User: What chemical problem does this site on the antibiotic biosynthesis monooxygenase from Alicyclobacillus pose for a 77-residue minibinder?

The target is MYVVHSTIQVPMEWIDDVIALYRQRSRLVDHWPGFVSFALLQNEHRTGELTIQLVWQSKAHYLAWVQSDDFRRVHEREEALVAQGFPHPRPLVRKYEVVAT

The starting binder is NEEENKELNVMIDVSEPYLDKYSKELGPLKELLKRILKRLKKITDPKEMEKKKMMLMIVMNAAASHVPGFPLFFFLQ

Predicted starting complex, target first:
């Protein structure tokens, strides 16, 4: 199994709205080959810190997803907004092989 | 600055009809997005412009994931 964490800092006045947006997420990644689970994690002590946890059957499944046309389409849209002066939420990404259960 | 805020508000105004157009695809998300966009439009403080831009990007990506349905959770590099 392969676990990916993507962590962002959200202003506290917006944290509830961001959580609500993730509750209404499209779930399209859920149908991608090798998807295992999604979770939105909130740091207990730094409550503005949110982590997206994606679990995949393997690293190869994860890499196939990030190389997909669906992923590229969204990434290109984000890049266009950044080019117009929008700040990119700069996530801290951490990637893990599951070595014990 | 004031010109930057005007450009952000134009972007919000242009986006709002799309929320109504895609009401079926958005479902409950439509009212959440409308509430967030309305709150963002009230922000005029120059010190808050980075947050306003960040939130607007998050909102636009959420809407785009439903239409055409790609999730916006991939800030992965």
């Amino acid at each position: 199994m392969y676990v990916v964490h993507s962590t962002i800092q959200v202003p506290m006045e917006w944290i509830d709205d961001v959580i609500a947006l993730y509750r209404q997420r499209s779930r399209l990644v859920d149908h991608w080959p090798g998807f295992v689970s999604f979770a939105l994690l909130q740091n207990e002590h730094r409550t503005g810190e949110l982590t997206i946890q994606l679990v995949w059957q393997s690293k190869a499944h994860y890499l196939a997803w990030v190389q997909s046309d669906d992923f590229r389409r969204v990434h290109e849209r984000e890049e266009a907004l950044v080019a117009q002066g929008f700040p990119h939420p700069r996530p801290l990404v951490r990637k893990y092989e599951v070595v014990a259960t | 600055n004031e010109e930057e805020n005007k450009e952000l508000n134009v972007m919000i105004d242009v986006s709002e009809p799309y929320l109504d157009k895609y009401s079926k695809e958005l479902g409950p998300l439509k009212e959440l997005l409308k509430r967030i966009l309305k709150r963002l439009k009230k922000i005029t403080d120059p010190k808050e412009m980075e947050k306003k831009k960040m939130m607007l990007m998050i909102v636009m990506n959420a809407a785009a994931s439903h239409v055409p349905g790609f999730p916006l959770f991939f800030f992965l590099q």

Expert: The binder has to cover hydrophobic side chains interspersed with charged ones. Its second helix lies against target W14, A20 and L21, beside acidic E13 and D17. Its third helix spans target P11, L81, F86 and P89 and reaches charged R77 and E78. All structures and binding effects here are computed, with nothing measured experimentally.

User: What happens to binding when the binder carries M54F?

Expert: Binding is predicted to improve. In the third helix, methionine rests against target P11, and phenylalanine keeps that contact while reaching V10. A broad, rigid ring plausibly covers this nonpolar patch better. Elsewhere, binder F70 gains a backbone hydrogen bond to target R77. This mutant becomes the baseline, on which further replacements are made.

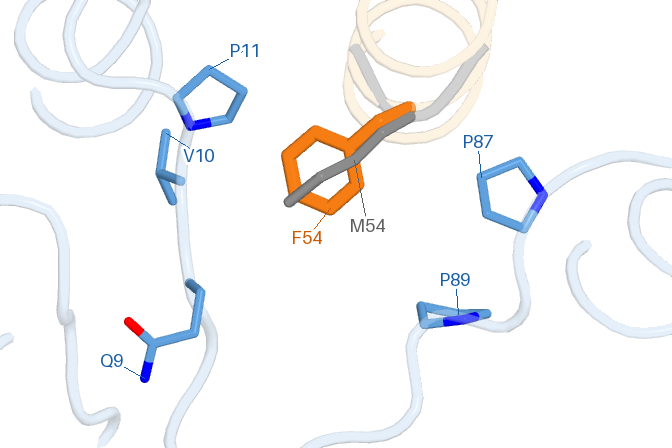
M54F beside target V10, P11 and P89, with the old side chain gray, the new one orange and target residues blue. Only one of the repeated predictions is pictured each time, with dashes for its possible hydrogen bonds; the description keeps to bonds found in a majority of the models.

User: Is binding preserved, improved or reduced following F54I with M57E?

Expert: Greatly reduced, by prediction. Binder F54 covers target V10 and P11, while binder M57, a turn along the helix, covers target L81, F86 and P89. The mutant cannot be placed reliably on the target. Losing the ring or burying a charge could each be responsible, and neither replacement is kept.

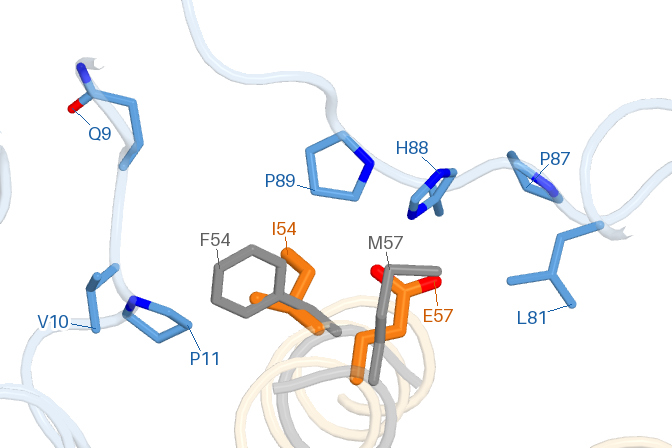
F54I and M57E near target V10, P11, L81 and P89.

User: Does L8H with I36K hurt or help binding?

Expert: It is predicted to hurt badly. Binder L8, in the first helix, touches target F86, while I36, in the second, sits against target W14, D17 and L21. No dependable bound arrangement emerges for the mutant. Both replacements bring polar groups to largely nonpolar surface, so either may be at fault.

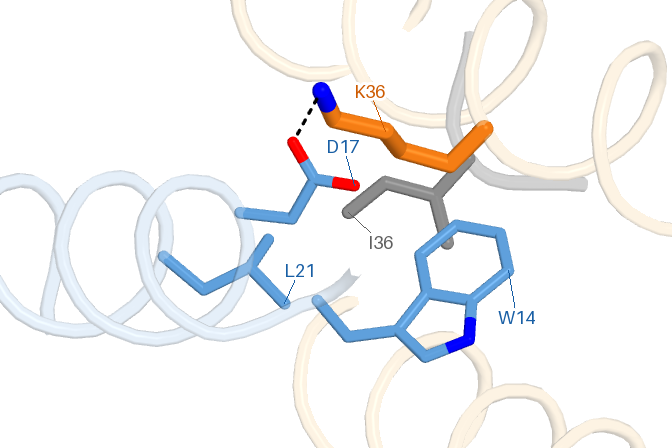
I36K beside target W14, D17 and L21.

User: Could L40M with M57W boost the binder's hold on the target?

Expert: No, predicted binding falls. Methionine at second-helix position 40 touches target W14, as leucine does. Tryptophan at 57 keeps target F86 and P89 but loses L81. Binder N61, A64 and F74 also lose contacts with target E78, R77 and L81, respectively. The bulky indole may displace its neighbors, though its effect is not isolated.

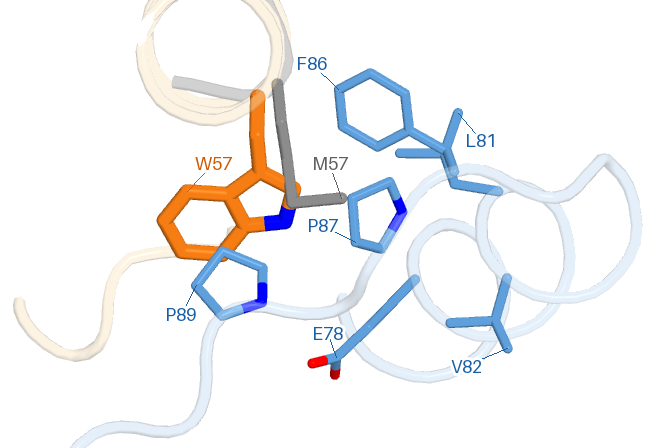
M57W among target E78, L81, F86 and P89.

User: Classify the effect of M57F with S65D on affinity: enhancing, neutral or detrimental?

Expert: Enhancing, as modelled. Phenylalanine keeps methionine's contacts with target L81, F86 and P89 and adds E78. Further along the third helix, serine only grazes target S26, L28 and R73, whereas aspartate forms a salt bridge with R77. Binder N61 switches its hydrogen bond from target E78 to R77, binder F70 loses its bond to target R77, and binder F54 reaches target P89. Fuller packing, charge pairing or both could explain the gain. Both replacements join the baseline.

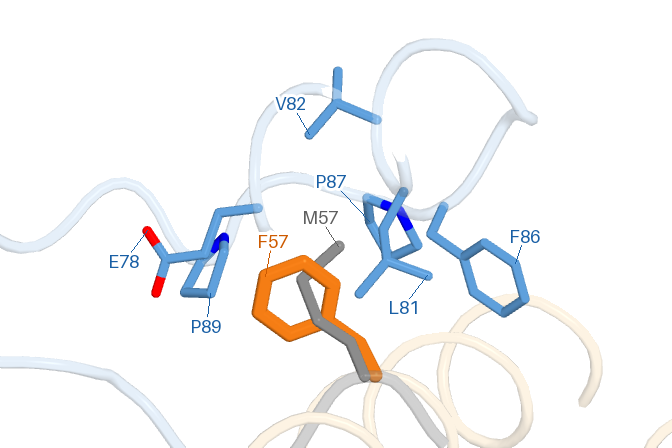
M57F among target E78, L81, F86 and P89.

User: What happens to binding with L40F?

Expert: It is expected to deteriorate sharply. Leucine and phenylalanine both lie against target W14, so the contacts do not explain the drop. The larger ring may fit poorly between the second helix and that tryptophan.

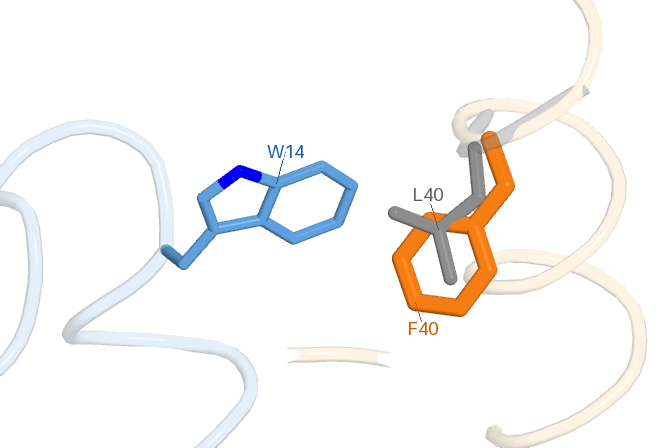
L40F beside target W14.

User: Is binding preserved, improved or reduced following M55F with F57N?

Expert: Predicted binding is much reduced. At third-helix position 55, phenylalanine retains methionine's contacts with target W14 and V18. Asparagine at 57 hydrogen bonds to the backbone of target F86 and trades E78 and P89 for P87 and H88. Binder F54 also loses target V10 and P11. The new bond seems not to compensate for the disturbed packing, whichever replacement causes it.

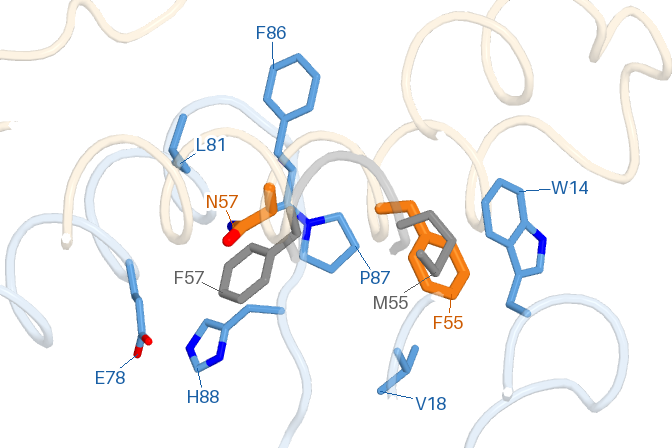
M55F and F57N near target W14, V18, L81 and F86.

User: Say whether L40R hurts or helps.

Expert: It hurts severely in the prediction. Leucine touches target W14, but the mutant complex is too uncertain to interpret. Arginine can stack on tryptophan, yet its length and charge may not suit this spot. Together with L40F, this suggests a preference for a compact aliphatic side chain.

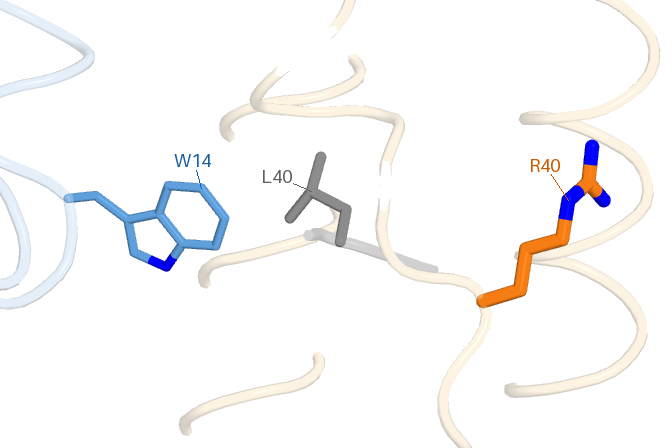
L40R beside target W14, with the mutant laid onto the baseline's pose.

User: Could I43L with F54H boost binding?

Expert: No, it is predicted to weaken binding greatly. Binder I43, in a loop, only brushes target W14, and leucine makes no lasting contact. Histidine at 54 merely skims target Q9, P11 and P87, where phenylalanine covers V10, P11 and P89. Binder K53 also loses its hydrogen bond to the target G85 backbone. The smaller, more polar ring is a plausible cause, though I43L may contribute.

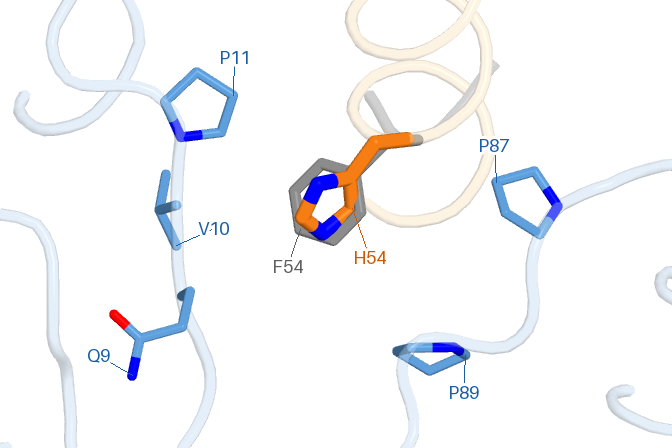
F54H near target Q9, V10, P11, P87 and P89.

User: Is R39W enhancing, neutral or detrimental?

Expert: Strongly detrimental to computed affinity. This second-helix arginine lies against target W14, hydrogen bonds to the E13 backbone and forms a salt bridge with D17. With tryptophan, no convincing complex emerges. Arginine probably suits this site because it combines a nonpolar stem with a charged tip, which an indole lacks.

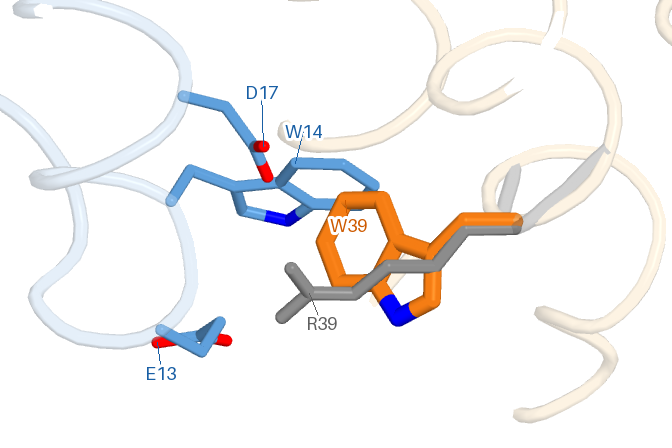
R39W near target E13, W14 and D17, with the mutant laid onto the baseline's pose.

User: What happens when the binder carries L29V and F54V?

Expert: Predicted binding deteriorates greatly. Second-helix position 29 touches target Q24 with either side chain. Valine at 54 loses target V10 and hardly reaches P11, P87 or P89. Some packing appears elsewhere, but binder K53 and N61 lose their hydrogen bonds to target G85 and R77. Valine may be too short for position 54, although the pairing leaves that unproven.

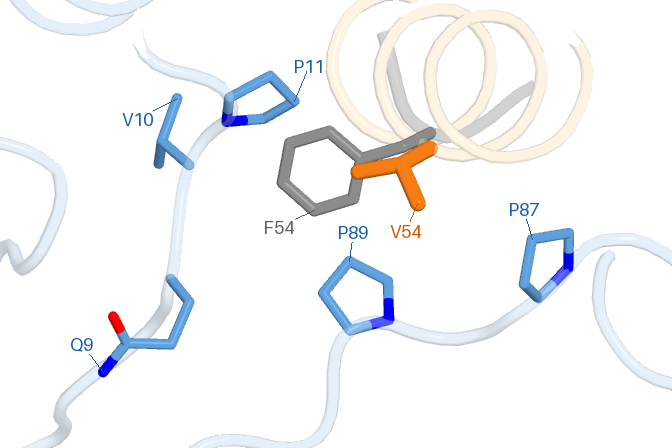
F54V near target V10, P11, P87 and P89.

User: Is binding preserved, improved or reduced following P28L?

Expert: Roughly preserved, as modelled. Proline and leucine both rest against target Q24 from the second helix, so the larger side chain finds no new partner. The baseline keeps proline.

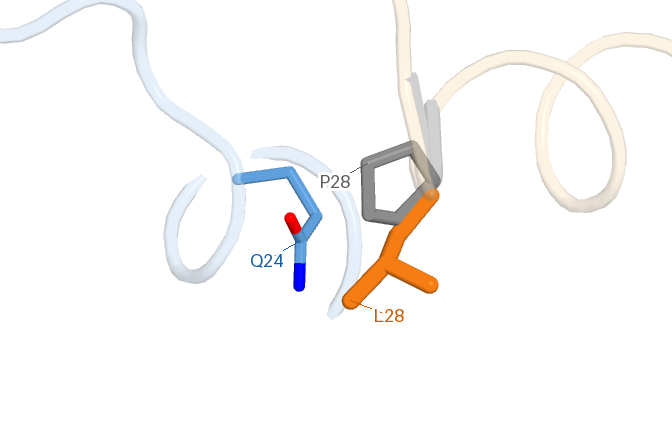
P28L beside target Q24.

User: Does L29F with E48P hurt or help?

Expert: It is expected to hurt binding badly. Phenylalanine keeps target Q24, adds a backbone hydrogen bond to it and reaches L21, though binder P28 loses target Q24. Proline at 48 removes a negative charge near target E13 and makes no stable contact. These mostly favorable changes do not explain the result. Proline may distort the third helix, or the ring may crowd the second.

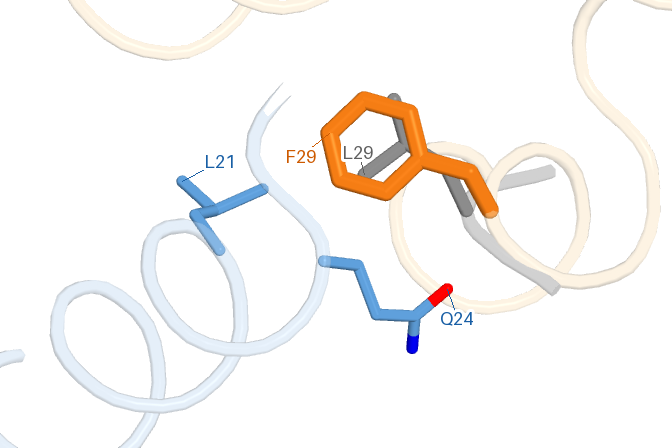
L29F beside target L21 and Q24.

User: Could N61A with L76Y boost binding?

Expert: No, computed binding weakens. In the third helix, alanine gives up asparagine's hydrogen bond to target R77. In the binder's tail, leucine has no regular target partner and tyrosine only grazes target Q84. Binder P68 gains a backbone hydrogen bond to target R77, apparently too little compensation.

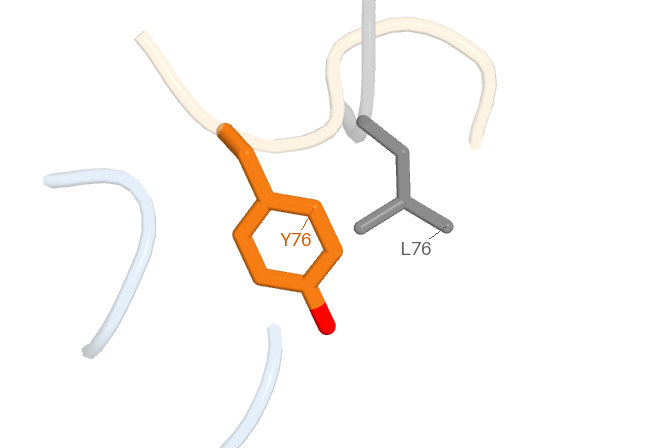
L76Y, with the old binder laid onto the new pose and no target residue close enough to draw.

User: How would you classify L8M with D65Q?

Expert: Detrimental to predicted affinity. Methionine loses leucine's contact with target F86. Neutral glutamine gives up the salt bridge to target R77 and just brushes S26 and L28, while binder N61 also loses its bond to target R77. Either the lost packing or the lost charge pairing could matter.

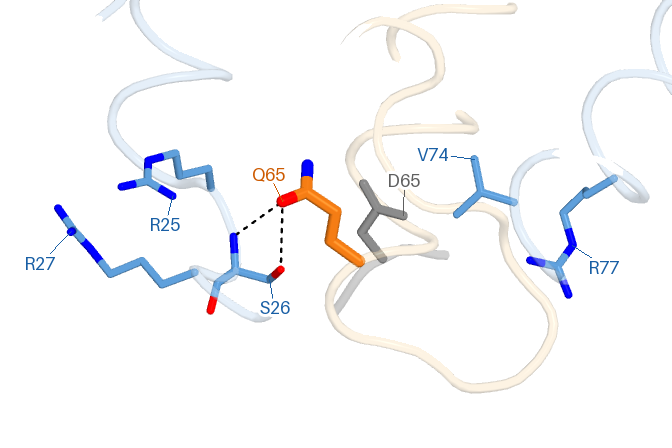
D65Q near target S26, V74 and R77.

User: What happens to binding with P28E and N61A?

Expert: It is predicted to deteriorate. Glutamate replaces proline's packing against target Q24 with a hydrogen bond, while alanine again loses the bond to target R77. The recurrence suggests that asparagine is useful, though glutamate may carry its own cost.

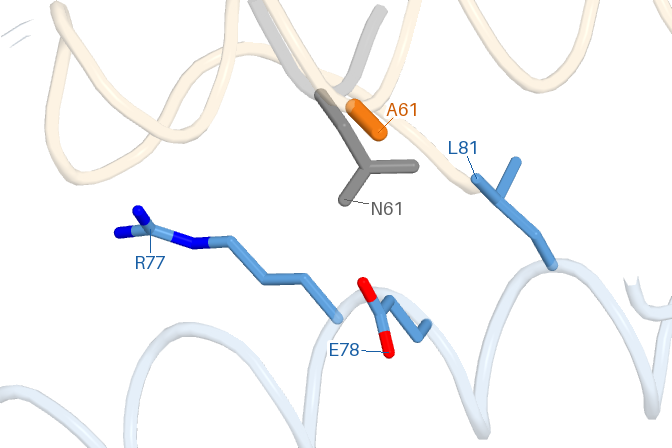
N61A near target R77, E78 and L81.

User: Is binding preserved, improved or reduced following F57M with N61A?

Expert: Reduced, by prediction. Methionine retains target L81, F86 and P89 but loses E78, and alanine cannot bond to R77. Binder D65 gains a hydrogen bond to the target S26 backbone, but packing against target E13, Q24 and R77 thins. Either replacement could contribute.

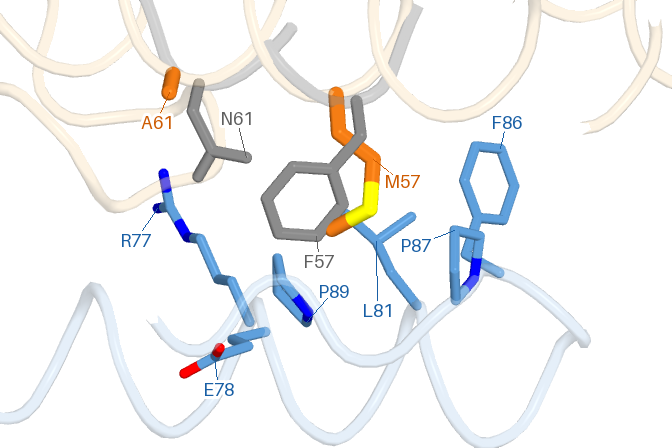
F57M and N61A near target R77, E78, L81 and F86.

User: Say whether S15F with A62S hurts or helps.

Expert: It is predicted to help, although neither position's contacts explain why. First-helix position 15 has no consistent target contact before or after, and third-helix position 62 only skims target L21 either way. Binder M60 newly meets target F86, perhaps through a small shift of the helices. Both replacements enter the baseline.

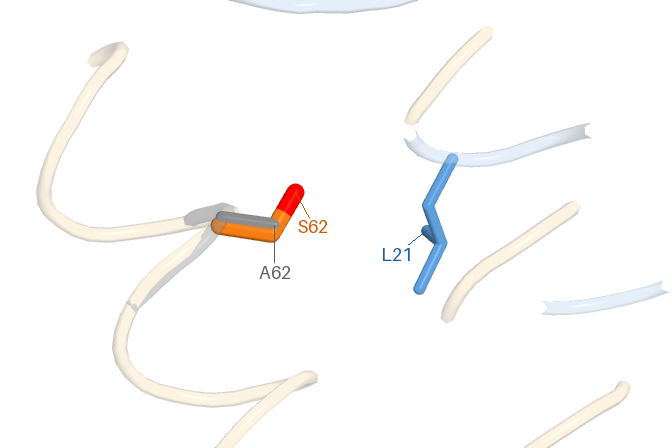
A62S beside target L21.

User: Which design comes out best overall?

Expert: The one carrying S15F, M54F, M57F, A62S and S65D. It is predicted to bind far better than the start, with a confidently modelled interface.

Its sequence is NEEENKELNVMIDVFEPYLDKYSKELGPLKELLKRILKRLKKITDPKEMEKKKFMLFIVMNSAADHVPGFPLFFFLQ

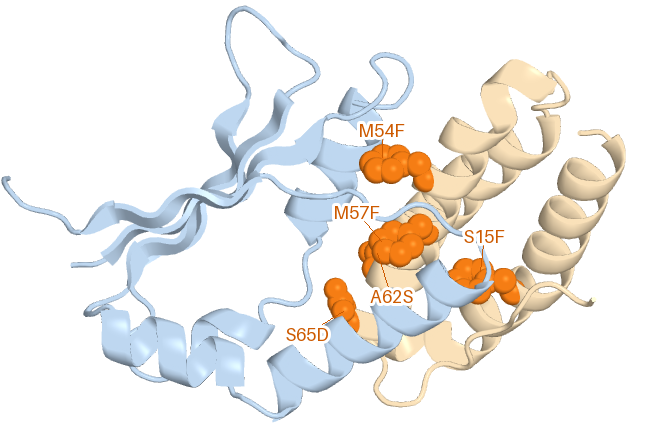
The whole final complex, with the target pale blue, the binder pale orange and side chains that differ from the start as orange spheres.

User: What does this target want from a binder?

Expert: The predictions favor phenylalanine at binder position 54, over target V10, P11 and P89, and at 57, against target E78, L81, F86 and P89. Only the first has its benefit isolated. Binder L8, M11, L56 and M60 add nonpolar cover around target F86.

Around target W14, the predictions favor aliphatic side chains, as in binder I36, L40 and M55, with binder R39 pairing with target D17. At target R77, they favor a hydrogen-bonding asparagine at binder position 61 and a negatively charged aspartate at 65.

Predictions for single replacements argue against phenylalanine or arginine at binder position 40 and tryptophan at 39. Those for paired replacements argue, less conclusively, against smaller or polar residues at 54, polar or oversized ones at 57, a charge at 36, proline at 48, and removing the partners of target R77.